# Minibinder substitutions against a DUF4298 domain-containing protein from Peptoniphilaceae

Target: MDYNYLNELNEIYEDHEKLMENLKKALEEFVDHQDKYKRLVTYYYSEDFTKDMDASNRGEIGDDINQAVLSEDAIYDLMGENYYTGLALLETANDLIQDK

Starting binder: PPFFPSFATQDSLVYALVGIVLALMGDPTEDEYTEMIDALEDLYDLAQADYDAVDPDNEEGVAVLEYLMDVIQEIIENLEAAQAELQ

A model of the two together, with the target as the first chain:
């Protein structure tokens, strides 16, 4: 009897275990980062954001400073990505609840 | 960029999501189901507050918030059903 199909089943088993472990790590890191993310969102809605964006547009901030967040869209787009990623994860969790 | 709910609602969503995922990795107790349901009820209240505040002429915002509230309610119902099976 050819038992090679067991090698395939064990590969599937091991791959699934790795996927579950990676997902757990990613969720823990996502949660652990929420306080820092709040600081970024708070900055976006602050008067300092407007002042810093104006200073960047006037060339007043040194080239050694990463200014990628100083645009109308960068932080706002990240906020949308954060929400829709969270919603997709919540919908996936609901599918898992229904399979229990 | 698409409409999205307030930060308070987003923060509550992350809290509820993580609680649900971690509990589902094991065998949740009746009390853990209650905690998940309570977190989702808090999330629902924040989504409702966003919905009450959105300009009704903002058709996208209305639709996004109605969908979110519908998803939350469906999950609560599924958790309540799973909790009832522990009896």
């Amino acid at each position: 009897m050819d038992y090679n199909y067991l090698n395939e089943l064990n590969e599937i088993y091991e791959d699934h275990e790795k996927l579950m472990e990676n997902l757990k790590k990613a969720l823990e890191e996502f949660v652990d980062h929420q306080d820092k993310y709040k600081r970024l969102v708070t900055y976006y809605y602050s008067e300092d954001f407007t002042k810093d964006m104006d200073a960047s547009n006037r060339g007043e901030i040194g080239d050694d400073i990463n200014q990628a967040v100083l645009s109308e869209d960068a932080i706002y787009d990240l906020m949308g990505e954060n929400y829709y990623t969270g919603l997709a994860l919540l919908e996936t969790a609901n599918d898992l609840i229904q399979d229990k | 960029p698409p409409f999205f709910p307030s930060f308070a609602t987003q923060d509550s969503l992350v809290y509820a999501l993580v609680g649900i995922v971690l509990a589902l990795m094991g065998d949740p107790t009746e009390d853990e189901y209650t905690e998940m349901i309570d977190a989702l009820e808090d999330l629902y209240d924040l989504a409702q507050a966003d919905y009450d505040a959105v300009d009704p002429d903002n058709e996208e915002g209305v639709a996004v918030l109605e969908y979110l509230m519908d998803v939350i309610q469906e999950i609560i119902e599924n958790l309540e059903a799973a909790q009832a099976e522990l009896q």

All structures and binding effects described here are computed by a model, and none is measured in a laboratory.

## The N-terminal loop and the binding helices

Binder Phe7 touches target Tyr37, Lys38 and Val41, Asp11 salt-bridges to Lys38, and Val71 grazes Leu90 and Glu91. What do Phe7 to Ile, Asp11 to Gln and Val71 to Asp do together?

Prediction: The mutant is about as likely to bind as the starting design, which remains the reference for comparison. Ile7 keeps only Val41 and the salt bridge disappears, while Asp71 meets Leu90. Gains may offset losses.

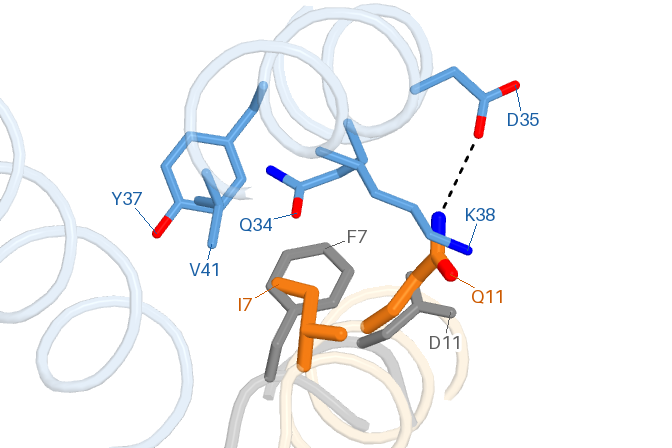
Phe7 to Ile and Asp11 to Gln, old side chains gray and new ones orange, near target Tyr37, Lys38 and Val41 in blue. The close-ups each come from a single predicted structure, whose polar contacts are dashed; some don't hold up in repeat predictions, and the text doesn't count them.

In the binder's loop, Phe4 rests against target Tyr76, Met79, Gly80 and Tyr83. How does Phe4 to Leu fare?

Prediction: The substitution is predicted to boost binding, and this mutant becomes the reference. Leu4 keeps the same partners, and binder Pro2 gains a backbone hydrogen bond to Tyr76. Flexible leucine may fit this hydrophobic patch better than a rigid ring.

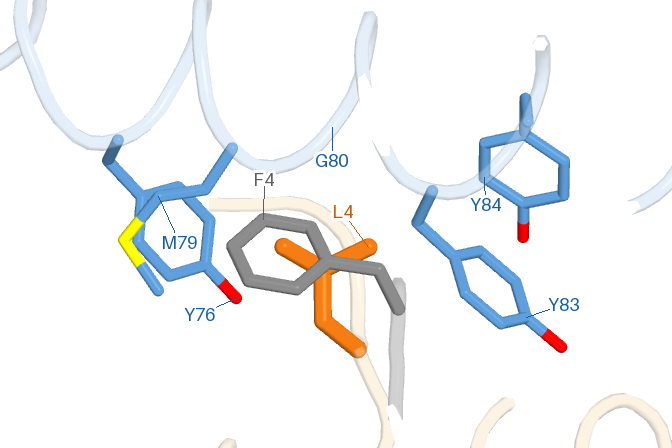
Phe4 to Leu beside target Tyr76, Met79, Gly80 and Tyr83.

Binder Pro1 and Pro2 contact target Tyr76, while Leu68 in helix 3 skims Tyr83 and Leu87. What about Pro1 to Leu, Pro2 to Val and Leu68 to Ile?

Prediction: By the model, this mutant is far less likely to bind. Val2 reaches target Tyr84 and Ile68 meets Tyr83, but Leu1 hardly engages Tyr76. Removing both prolines may loosen the loop.

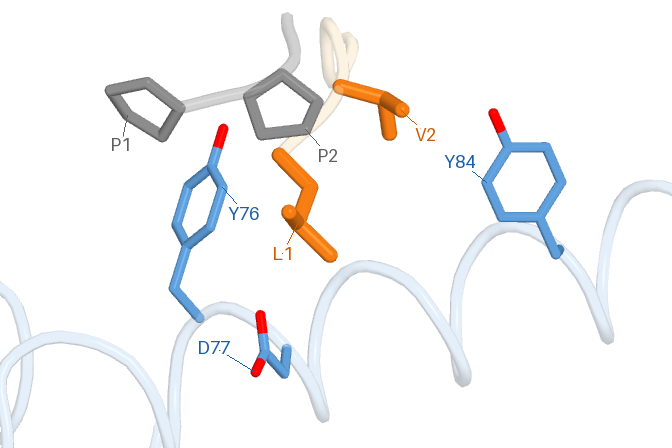
Pro1 to Leu and Pro2 to Val near target Tyr76, Asp77 and Tyr84.

## Around target Asn94 and Lys38

Binder Pro2 hydrogen-bonds to target Tyr76 and Glu74 to Asn94, while Ile75 lies against Leu90 and Asn94. What follows from Pro2 to Ile, Glu74 to Ile and Ile75 to Gln?

Prediction: Together they are predicted to diminish binding. Ile2 keeps the backbone bond, but Ile74 loses the bond to Asn94. Gln75 bonds to Leu90's backbone, perhaps too little compensation for burying a polar group.

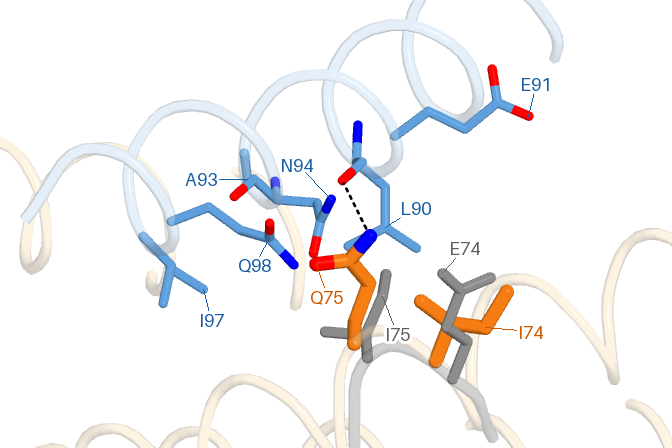
Glu74 to Ile and Ile75 to Gln near target Leu90 and Asn94.

Binder Pro5 touches target Tyr83, Leu24 touches Ile97, and Asn78 hydrogen-bonds to Asn94 beside Gln98. What happens with Pro5 to Val, Leu24 to Glu and Asn78 to Leu?

Prediction: Binding is far less likely, by the model. The binder cannot be placed reliably, so there are no new contacts to interpret.

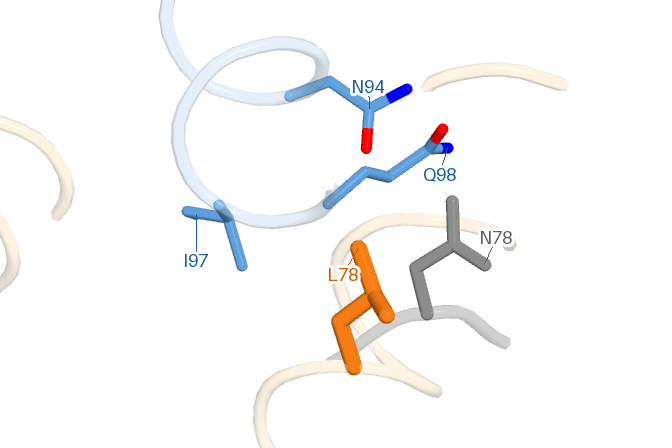
Asn78 to Leu with target Asn94, Ile97 and Gln98.

Binder Glu74 hydrogen-bonds to target Asn94. What does Glu74 to Asp do?

Prediction: Modelled binding is essentially unchanged, and the reference stays. The shorter acid still bonds to Asn94, which probably explains the tolerance.

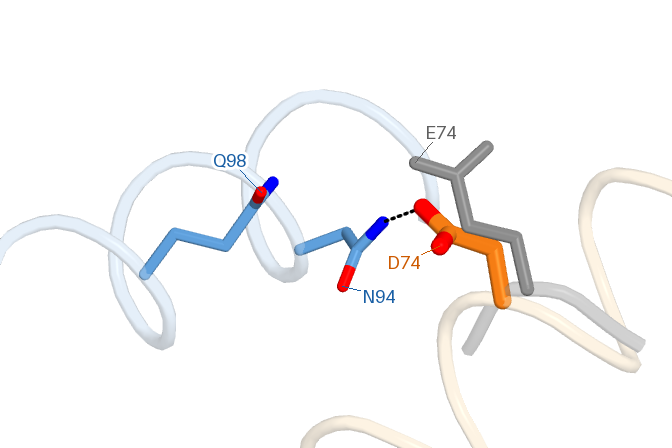
Glu74 to Asp near target Asn94 and Gln98.

Along binder helix 1, Phe7 meets target Tyr37, Lys38 and Val41, Val18 meets Val31, and Leu24 meets Ile97. How do Phe7 to Arg, Val18 to Ala and Leu24 to His fare?

Prediction: The mutant is less likely to bind, by the model. Arg7 hydrogen-bonds to target Thr42 and the Lys38 backbone but leaves Tyr37, while Ala18 and His24 keep their partners. Lost hydrophobic surface may outweigh the new bonds.

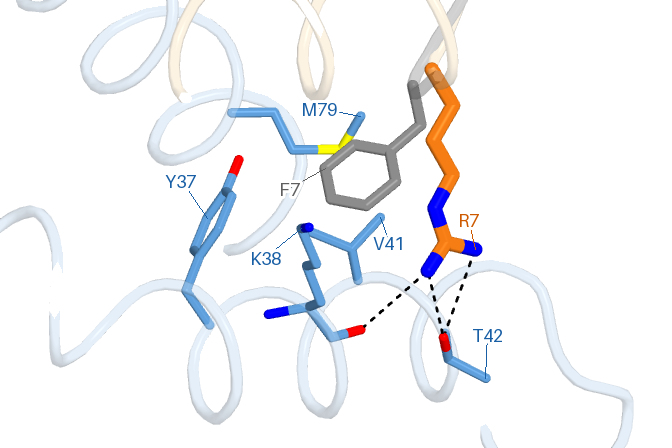
Phe7 to Arg beside target Tyr37, Lys38, Val41 and Thr42.

Binder Asn78 bonds to target Asn94 and leans on Gln98. What is the effect of Asn78 to Tyr alone?

Prediction: It is predicted to diminish binding sharply. Tyr78 bonds to the backbone of target Ile97 instead of Asn94, and binder Leu79 loses Ile97. The ring probably disturbs a close fit that suits a small amide.

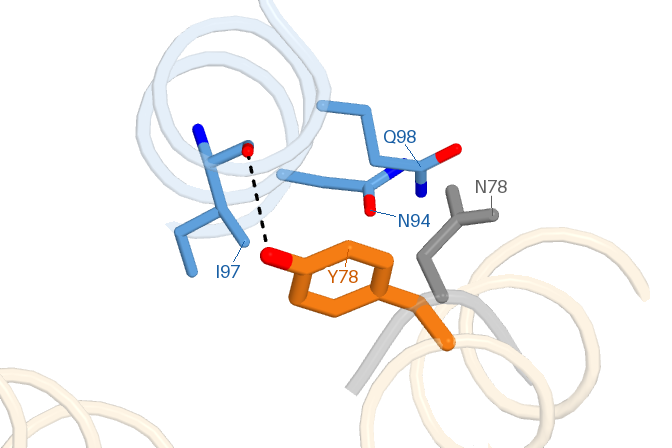
Asn78 to Tyr against target Asn94, Ile97 and Gln98.

## The hydrophobic face around target Leu90 and Phe30

Binder Val71, in helix 3, sits against target Leu87. What does Val71 to Ala change?

Prediction: This mutant is more likely to bind, by the model, and becomes the reference. Ala71 contacts target Leu90, while binder Leu13 shifts from Leu90 to Leu87. A smaller side chain may let the helices settle together more comfortably.

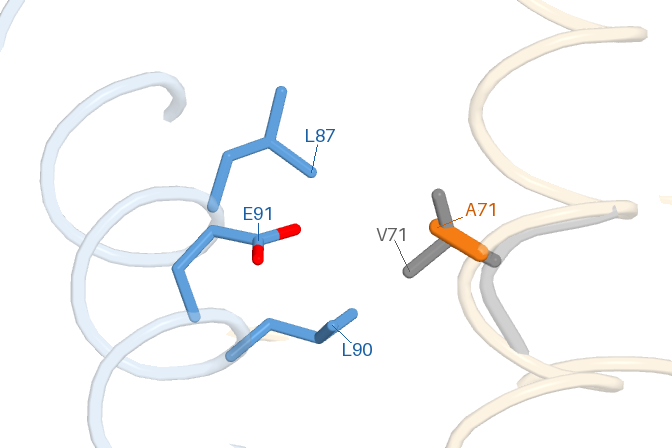
Val71 to Ala near target Leu87, Leu90 and Glu91.

Binder Pro2 bonds to target Tyr76, Gln10 touches Tyr83, and Val18 nestles among Leu27, Phe30 and Val31. What comes of Pro2 to Ser, Gln10 to Leu and Val18 to Phe?

Prediction: The combination is predicted to diminish binding greatly. Ser2 and Leu10 retain their partners, but Phe18 trades Phe30 for target Glu28. The ring may be too bulky, though its effect is not isolated.

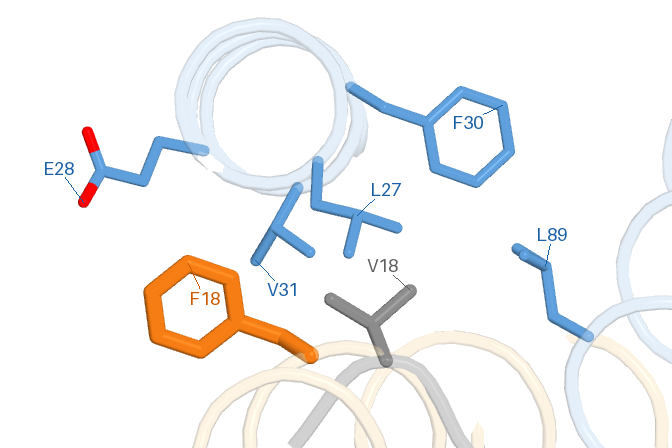
Val18 to Phe among target Leu27, Glu28, Phe30 and Val31.

Binder Phe7 contacts target Tyr37, Lys38 and Val41; Leu17 contacts Leu89 and Leu90; Ile75 contacts Leu90, Asn94 and Ile97. What about Phe7 to Leu, Leu17 to Ala and Ile75 to Leu?

Prediction: The set is predicted to boost binding, and all three substitutions enter the reference. Leu7 touches target Val41 and Tyr45, Ala17 keeps both leucines, and Leu75 exchanges Ile97 for target Ala93. Binder Leu13 regains Leu90, suggesting a snugger fit that cannot be credited to any one substitution.

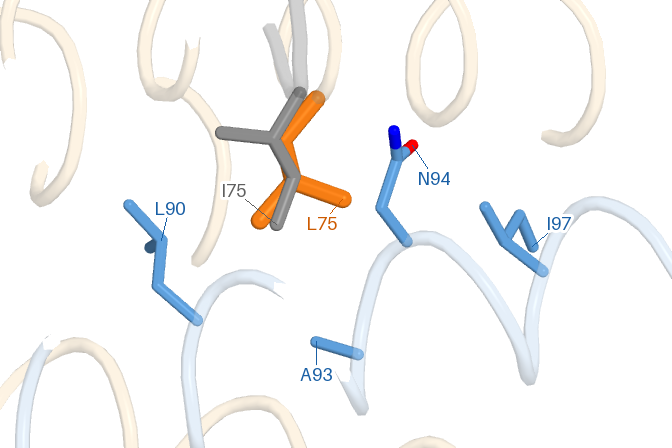
Ile75 to Leu beside target Leu90, Ala93, Asn94 and Ile97.

Binder Asp11 pairs with target Lys38, Val14 touches Phe30 and Gln34, and Ala17 faces Leu89 and Leu90. How do Asp11 to Leu, Val14 to Gln and Ala17 to Tyr fare?

Prediction: The model makes this mutant much less likely to bind. Leu11 cannot form the salt bridge, Gln14 turns to bond with target Asn82, and Tyr17 lies on target Gly86 and Leu89. Crowding and lost charge pairing could both contribute.

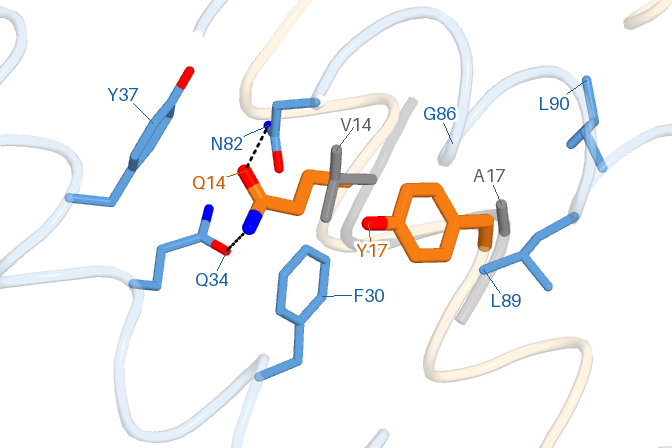
Val14 to Gln and Ala17 to Tyr near target Phe30, Asn82, Gly86 and Leu89.

Binder Glu74 both rests against and hydrogen-bonds to target Asn94. What does Glu74 to Ser do?

Prediction: Computed binding holds steady, so Glu74 stays. Serine preserves the hydrogen bond, suggesting that length and charge matter little here.

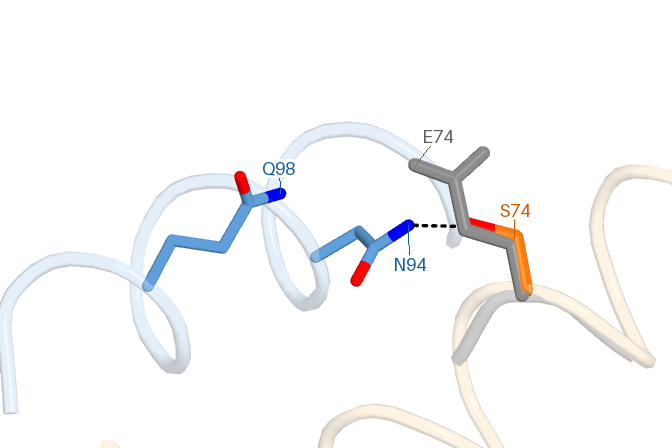
Glu74 to Ser near target Asn94 and Gln98.

Binder Phe3 grazes target Tyr76 and Tyr84, Asp11 pairs with Lys38, and Ala17 touches Leu89 and Leu90. What happens with Phe3 to Met, Asp11 to Glu and Ala17 to Trp?

Prediction: These substitutions are predicted to diminish binding severely. Met3 and Glu11 reproduce the old contacts. Trp17 adds target Leu27, Phe30 and Gly86, but binder Leu13 loses Gly86, Leu87 and Leu90, so the large ring may wedge the helices apart.

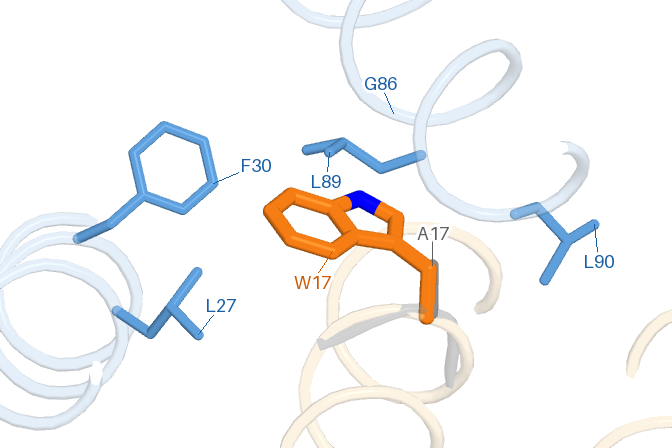
Ala17 to Trp among target Leu27, Phe30, Gly86, Leu89 and Leu90.

## The flanks near target Tyr83, Lys24 and Lys100

Binder Leu68 leans on target Tyr83. How does Leu68 to Val compare?

Prediction: By the model, binding is about equally likely, and the reference stands. Val68 only brushes target Tyr83 and Leu87, so the fuller contact seems dispensable.

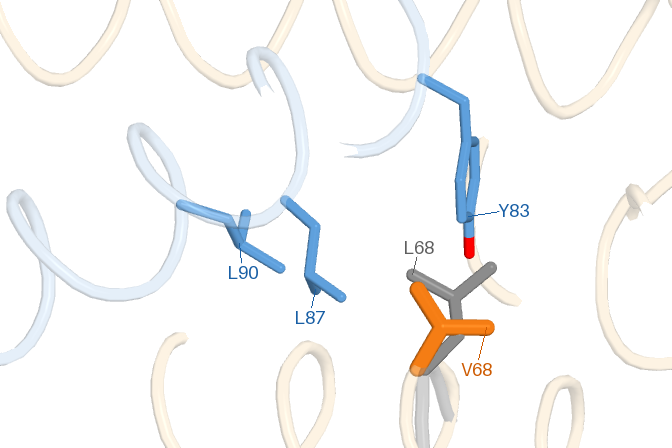
Leu68 to Val near target Tyr83, Leu87 and Leu90.

Binder Leu22, in helix 1, touches target Lys24 and Leu27. What follows from Leu22 to Trp?

Prediction: No clear change in binding is expected, and Leu22 is kept. Trp22 contacts only Lys24, so its extra bulk probably lies outside the interface.

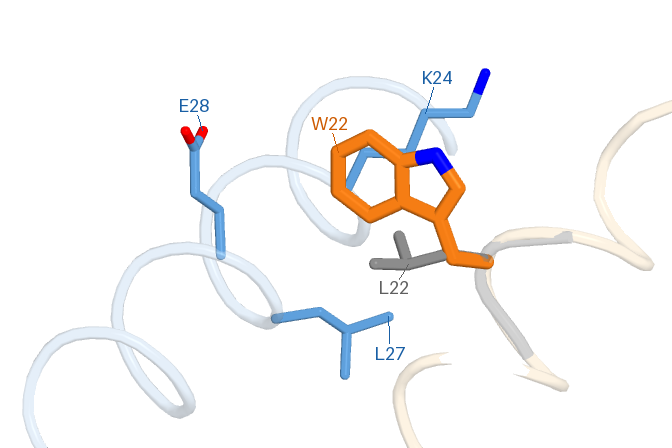
Leu22 to Trp beside target Lys24, Leu27 and Glu28.

Binder Leu4 covers target Tyr76, Met79, Gly80 and Tyr83. What does Leu4 to Val do?

Prediction: Valine is predicted to diminish binding. It keeps Met79 and Tyr83 but loses Tyr76 and Gly80, apparently being too short to span the patch.

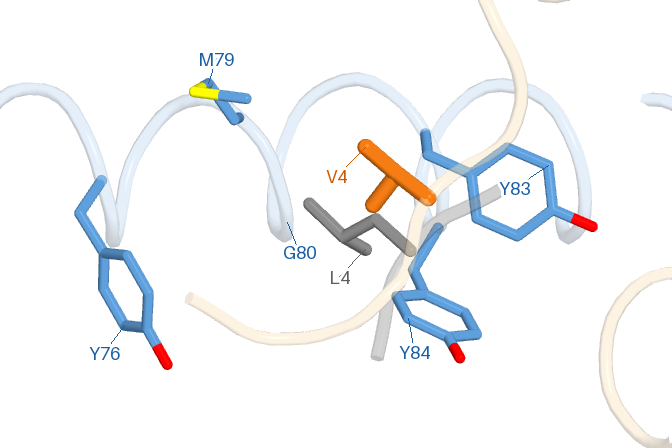
Leu4 to Val beside target Tyr76, Met79, Gly80 and Tyr83.

Binder Leu24 touches target Ala93, Leu96, Ile97 and Lys100, with a backbone hydrogen bond to that lysine. What about Leu24 to Ile?

Prediction: Modelled binding stays level, and the reference is unchanged. Ile24 preserves all these contacts, as might be expected of a similarly sized hydrophobic residue.

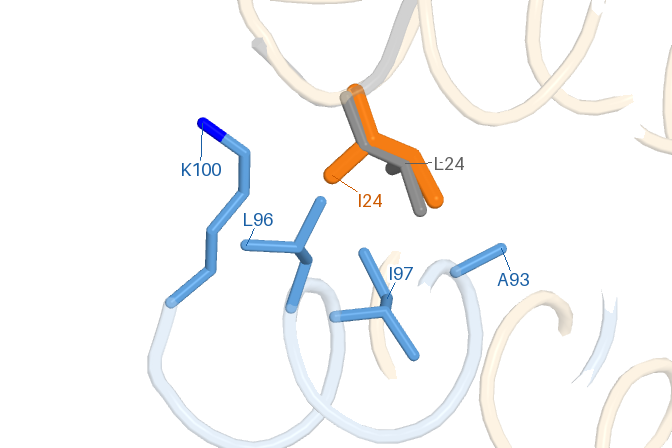
Leu24 to Ile near target Ala93, Leu96, Ile97 and Lys100.

## The whole interface

The best design combines Phe4 to Leu, Phe7 to Leu, Leu17 to Ala, Val71 to Ala and Ile75 to Leu. By the model, it is far more likely to bind than the start, and its interface is confidently predicted.

Final binder: PPFLPSLATQDSLVYAAVGIVLALMGDPTEDEYTEMIDALEDLYDLAQADYDAVDPDNEEGVAVLEYLMDAIQELIENLEAAQAELQ

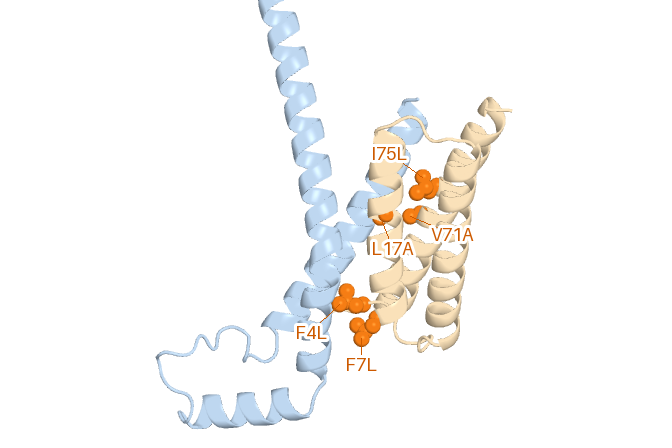
The final complex, with the target pale blue, the binder pale orange and side chains that differ from the start as orange spheres.

What does this target want from a binder?

The predictions favor a closely fitting, largely aliphatic surface. Binder Leu13, Val14, Val18, Val21, Leu24 and Leu75 cover the target helices around Phe30 and Leu90. At binder position 4, leucine suits the target's Tyr76 to Tyr83 patch better than phenylalanine or valine, and at 71 alanine is preferred to valine. Binder Leu7, Ala17 and Leu75 are supported only as a set.

Among polar contacts, the predictions favor keeping binder Asn78 against target Asn94, while glutamate, aspartate and serine all serve at 74. Binder Asp11 pairs with target Lys38, although that bridge is not shown to be essential.

The clearest thing to avoid is tyrosine at binder position 78. With less certainty, because these substitutions come in combinations, the predictions also disfavor aromatic rings at 17 or 18, polar replacements at 14, 24 or 75, and loss of the N-terminal prolines.